The target is a cystatin domain-containing protein from Muscinae.

Target sequence: MKVWIFLGFCMAMAMASQPPISGGITSVRNLKEAEKELNASLAKLATGDGPRYRLVKIYSATRQVVAGRKSEIVADLVDNNGKTKKCNVTIWSRPWLPDGIEVTFRCDGEQKLTRKHSA

Starting nanobody, numbered sequentially along the chain: QVQLVESGGGLVQAGGSLRLSCAASGRTDSIEAMAWFRQAPGKEREFVAAVAWDGDTNYADSVKGRFTISRDNAKNTVFLQMNSLKPEDTAVYYCAAYAPSDDDGGGFLIPYWGQGTQVTVSS

In silico complex, binder last:
């Protein structure tokens, strides 16, 4: 009976697996998911006010749980003029909100660009 | 896997109040936000209110000042306090939990839905 108190304490520490949800930035191990996320946003923006970019390659991605999710994706994008540029793309996803996906492009040699679209 | 059970719906007169509850079970450690949506007959489901894991809240303009979303972290439960109810608030109210779809490092936040609870506001 009292041996269970000790084991309960150890199991409680293991059972106290609180969600490691807030604050941490993690690397996205499966870039296929980052590819899906970025392509979805690029497609939405292309049918609206732009920009009209096509994804060439993703080099890396990170994700952070906040109010929603923030993904930071380092990728090569090509514009309508055929110019390839290396961009750091931030996607802040709150899909429960109207126009809840906010995309910020920080491309080499260009001014920051922020756009929103629906989930 | 997340399962959601709504309760607290019913019939109420205009100007009255109701409190909806939504209890989450399953892999609740992966939930990043919980929200309420509603759907009136012949209309599309619309956003009502949400609370993110960090406590940030958002409301549709049509319910600001009348509805309050809150949560009980100990019970994985979210509530919708609905005051000053109007006939146009009549709808099926759905709870949603937003979590990653799974598996290989997470993906999009996708909604897991409850079965809904009917709210009817009579004039």
């Amino acid at each position: 009976m009292k041996v269970w108190i000790f084991l309960g304490f150890c199991m409680a520490m293991a059972m106290a697996s609180q969600p490691p949800i807030s604050g941490g930035i993690t690397s996205v191990r499966n870039l296929k998911e980052a590819e899906k996320e970025l392509n979805a946003s690029l497609a939405k923006l292309a049918t609206g006010d732009g920009p009209r970019y096509r994804l060439v390659k993703i080099y890396s991605a990170t994700r952070q749980v906040v109010a929603g999710r923030k993904s930071e994706i380092v990728a090569d994008l090509v514009d309508n003029n055929g110019k390839t540029k290396k961009c750091n793309v931030t996607i802040w996803s709150r899909p429960w909100l109207p126009d809840g996906i906010e995309v910020t492009f920080r491309c080499d040699g260009e001014q920051k660009l922020t756009r929103k679209h629906s989930a | 896997q997340v399962q959601l059970v709504e309760s607290g719906g019913g019939l109420v007169q205009a100007g009255g109040s109701l409190r909806l509850s939504c209890a989450a079970s399953g892999r609740t450690d992966s939930i990043e936000a919980m929200a309420w949506f509603r759907q009136a007959p012949g209309k599309e489901r619309e956003f009502v209110a949400a609370v993110a894991w960090d406590g940030d809240t958002n409301y549709a303009d049509s319910v600001k000042g009348r509805f309050t979303i809150s949560r009980d972290n100990a019970k994985n439960t979210v509530f919708l306090q609905m005051n000053s109810l109007k006939p146009e608030d009549t709808a099926v109210y759905y709870c949603a939990a937003y979590a990653p779809s799974d598996d290989d490092g997470g993906g999009f936040l996708i909604p897991y839905w409850g079965q809904g609870t009917q709210v009817t506001v009579s004039s």

None of these binders was made or assayed; all structures and binding effects are predictions.

D29E/Y98F is predicted to impair binding relative to the starting nanobody, which remains the reference (the best design so far). Binder Asp29 in CDR1 has no stable contact, while Tyr98 in CDR3 lies against target Pro95 and Trp96. Losing the tyrosine hydroxyl is the likelier cause, but the mutant cannot be placed reliably and the two mutations are not separated.

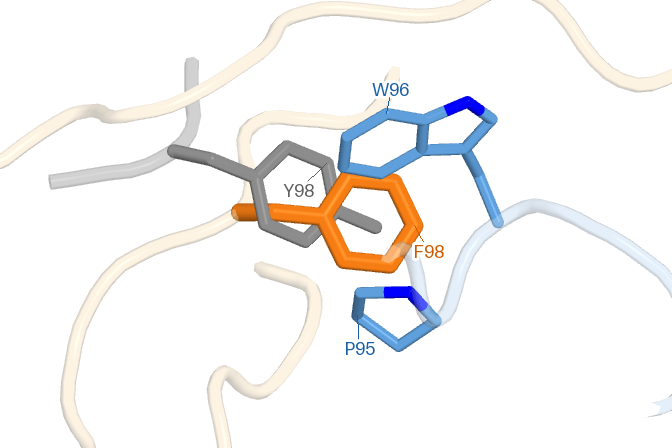
Y98F beside target Pro95 and Trp96, with the old side chain gray, the new one orange and target residues blue. Dashes in these pictures mark polar contacts in a single prediction; the text counts only contacts that most of the models share.

A52E is disfavored by the calculation. In CDR2, binder Ala52 touches target Ala67, and the glutamate version has no convincing binding mode. A longer, charged side chain may fit poorly against that small nonpolar residue in this arrangement.

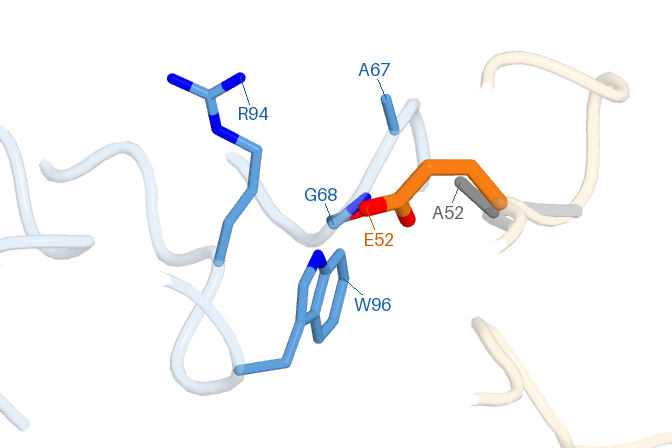
A52E laid onto the reference pose, near target Ala67, Gly68, Arg94 and Trp96.

D54L/D104Q/L109W is expected to reduce affinity sharply. Binder Asp54 sits against target Ala67, Asp104 grazes target Glu33, and Leu109 rests on target Gly68, Arg69 and Pro95. A bulky indole could crowd that last site, though with three mutations and an uncertain complex this is only a guess.

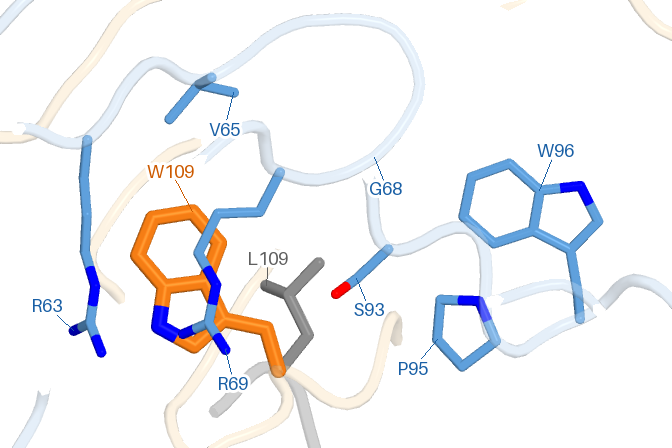
L109W among target residues including Gly68, Arg69, Pro95 and Trp96.

A33S is predicted to be strongly deleterious. The methyl group of binder Ala33, in CDR1, meets target Trp96, and with serine no dependable pose emerges. Since only a hydroxyl is added, this spot seems to tolerate little extra polarity or volume.

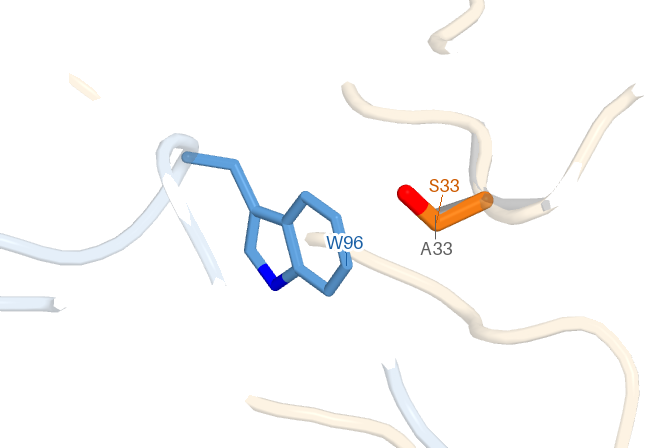
A33S superimposed on the reference pose, with target Trp96.

N58T is predicted to improve binding and becomes the reference. Binder Asn58 in CDR2 leans on target Leu97, whereas threonine only brushes it, so the contacts do not explain the gain. Threonine's general preference for β-strands might contribute.

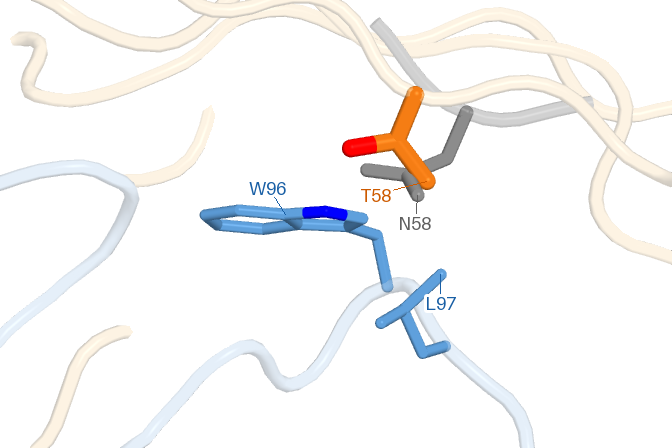
N58T next to target Trp96 and Leu97.

A52E/G105P/F108L is favored by the calculation, and all three mutations are carried forward. The nanobody shifts on the target. Where binder Ala52 touched target Ala67, Glu52 now lies against target Trp96 and hydrogen-bonds to it. In CDR3, Gly105 only skimmed target Glu33, but Pro105 makes a backbone hydrogen bond to target Arg69, and its ring may stiffen the loop. Binder Phe108 covered Lys36, Glu37 and Ala40 on the target helix; Leu108 keeps Glu37 and reaches Arg63 on a target strand.

Elsewhere, binder Phe47 moves from target Leu97 to Pro98, Thr58 settles onto that leucine, and Asp104 comes near the like-charged target Glu33. Binder Phe37 leaves target Trp96, and Trp53 leaves target Val65. Because A52E alone is disfavored, the glutamate probably depends on the new pose or its companion mutations.

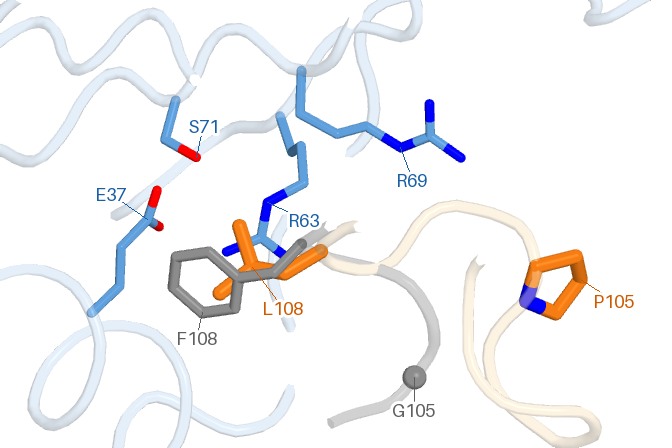
F108L and G105P with target Glu37, Arg63, Arg69 and Ser71, the old binder laid onto the new pose.

With A33L, binding is predicted to be severely impaired. Binder Ala33 still contacts target Trp96 in the new reference, and the leucine mutant finds no well-defined placement. As both a polar and a nonpolar replacement fare badly, limited space is the simplest explanation.

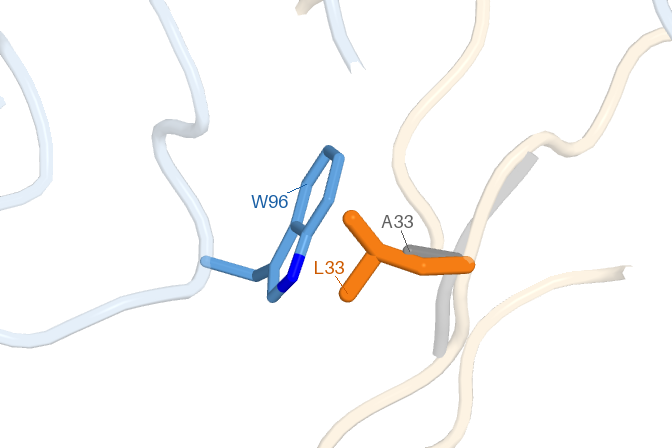
A33L overlaid on the reference pose beside target Trp96.

Y98F/G106I/L109S is heavily disfavored by the calculation. In the reference, binder Tyr98 contacts target Pro95 and Trp96, the Gly106 backbone hydrogen-bonds to target Arg69, and Leu109 covers target Gly68, Arg69 and Trp96. Isoleucine could restrict the loop's backbone, and serine would give up nonpolar surface. The mutant's geometry is unresolved, however, and no single mutation can be blamed.

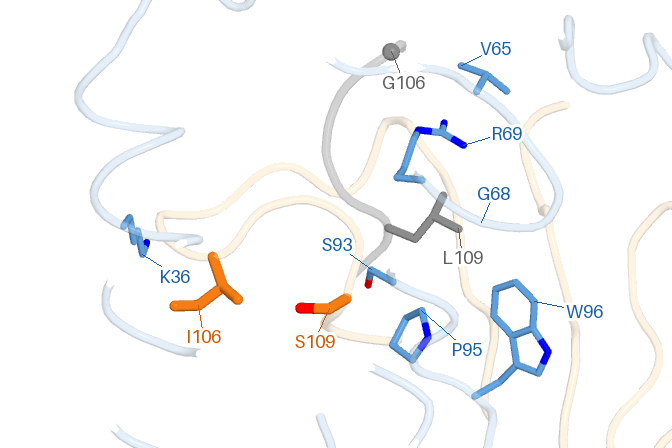
G106I and L109S laid onto the reference pose, with target residues including Gly68, Arg69 and Trp96.

For G106S/L108F, a large reduction in affinity is expected. Binder Gly106 bonds to target Arg69 through its backbone and Leu108 sits against target Glu37 and Arg63, but the mutant gives no trustworthy complex to compare. The loop may need glycine's conformational freedom, the phenyl ring may suit the shifted pose poorly, or both.

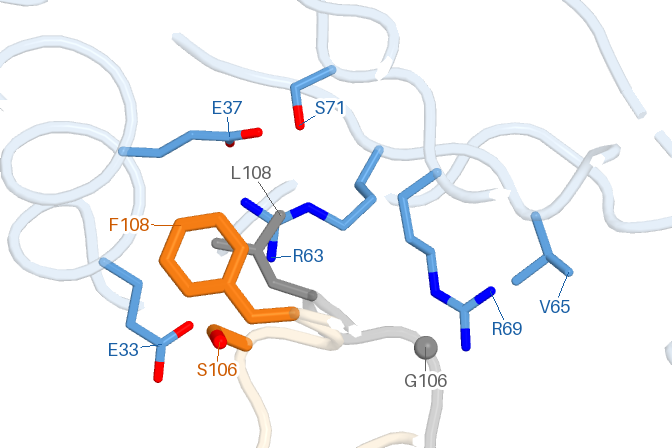
L108F and G106S near target Glu33, Glu37, Arg63 and Arg69.

E32I/D104T is predicted to be highly deleterious. Binder Glu32 forms a salt bridge with target Arg69 and touches target Pro20, while Asp104 lies near target Glu33. Isoleucine cannot keep the salt bridge, which plausibly outweighs any repulsion relieved by threonine, although the mutant's own contacts are too uncertain to read.

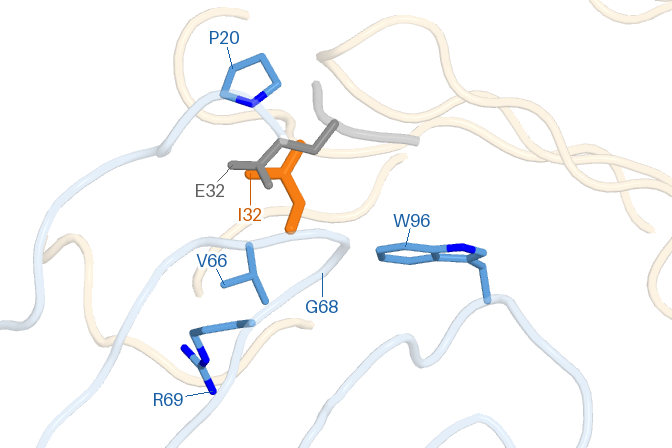
E32I with target Pro20, Val66, Gly68, Arg69 and Trp96.

W53V/G107D is expected to enhance affinity and takes over as the reference. Binder Trp53 lay against Trp4, Pro19 and Pro20 in the target's N-terminal region, whereas Val53 has no persistent partner. Binder Asp107 keeps the backbone hydrogen bond that glycine made to target Arg69, and it replaces Asp104 as the acid close to target Glu33. These contacts offer no clear reason for the gain. Replacing glycine may steady the loop, or removing the large ring may help.

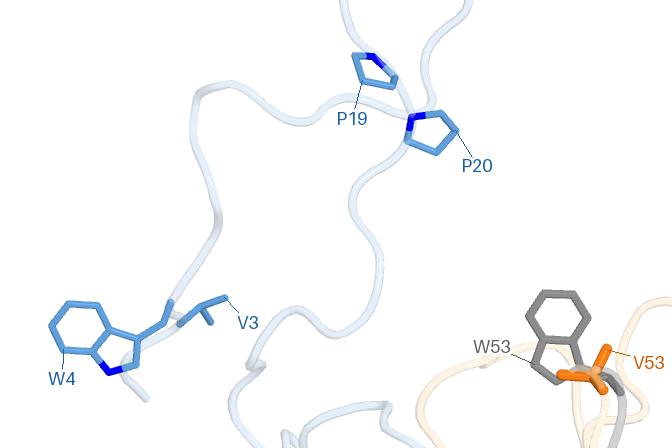
W53V with target Val3, Trp4, Pro19 and Pro20.

I110V is predicted to be neutral, so the reference keeps Ile110. Neither side chain at this CDR3 position engages the target consistently, which may be why trimming one carbon matters so little.

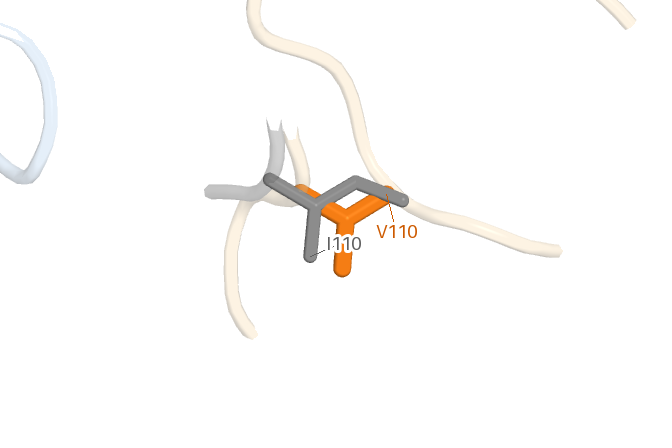
I110V, with no target residue close enough to draw.

D54N is predicted to impair binding and is not kept. Binder Asp54 no longer has a stable target contact, and asparagine gains none, so direct interactions cannot account for the result. An effect on CDR2 shape or overall charge is possible.

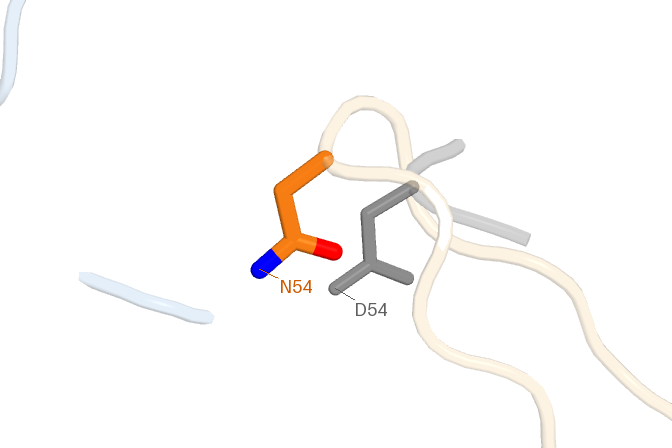
D54N, with no target residue within drawing range.

D107G/L108F is strongly disfavored by the calculation. Binder Gly107 retains the backbone hydrogen bond to target Arg69, but as Asp107 goes, binder Asp104 returns to the vicinity of target Glu33. Binder Leu108 by now touches target Glu37, Arg63 and Arg69, and phenylalanine loses the Arg69 contact. Both mutants that restore Phe108 fare very poorly, suggesting that leucine fits this pose better, though neither isolates it.

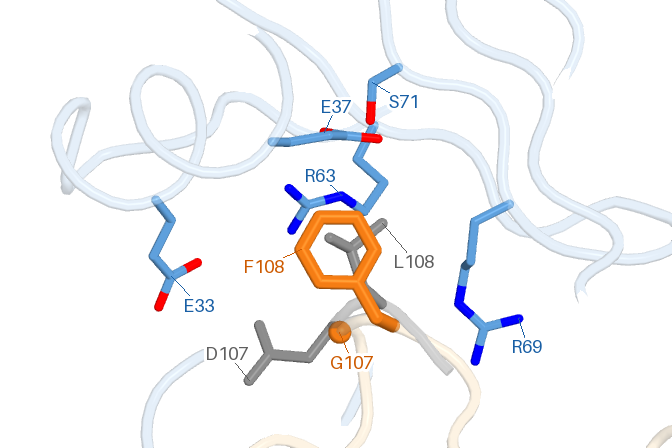
L108F and D107G with target Glu33, Glu37, Arg63, Arg69 and Ser71.

D29F is expected to leave affinity about the same and is not adopted. Neither aspartate nor phenylalanine at this CDR1 position holds a target contact, consistent with a site outside the interface.

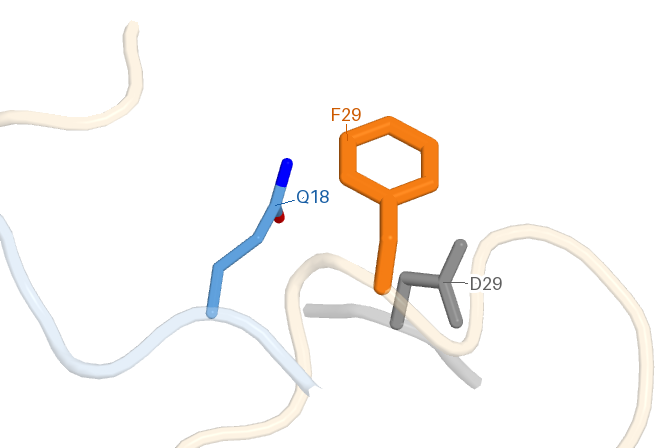
D29F near target Gln18.

The best design overall is A52E/W53V/N58T/G105P/G107D/F108L. It is predicted to bind far better than the starting nanobody, with moderate confidence in the modelled interface.

Final sequence: QVQLVESGGGLVQAGGSLRLSCAASGRTDSIEAMAWFRQAPGKEREFVAAVEVDGDTTYADSVKGRFTISRDNAKNTVFLQMNSLKPEDTAVYYCAAYAPSDDDPGDLLIPYWGQGTQVTVSS

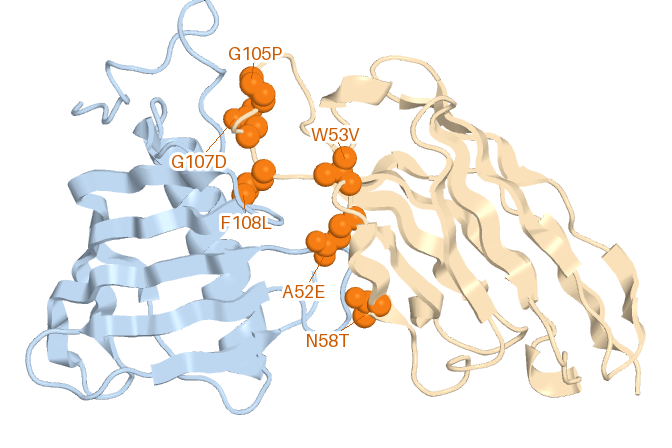
The final complex, with the target pale blue, the binder pale orange and side chains that differ from the start as orange spheres.

The predictions favor a binder organized around two target residues, Trp96 and Arg69. Around target Trp96, that means small side chains at binder Ala33 and Ala50, aromatic rings at Phe47 and Tyr98, and a hydrogen-bond partner at Glu52, with binder Thr58 against neighboring target Leu97. Glu52 is favored only in the company of Pro105 and Leu108, and the roles of Phe47 and Ala50 rest on modelled contacts alone.

At target Arg69, the predictions favor an acid at binder position 32, backbone hydrogen bonds from Pro105, Gly106 and Asp107, and leucines at 108 and 109 for nonpolar packing. They also favor keeping binder Asp54, and Val53 paired with Asp107, for reasons the contacts leave open, while positions 29 and 110 show some tolerance.

The clearest thing to avoid is enlarging binder Ala33. On the evidence of combined mutations, the predictions also argue against removing the Glu32 charge or the Tyr98 hydroxyl, replacing Gly106 or Leu109, and restoring phenylalanine at 108.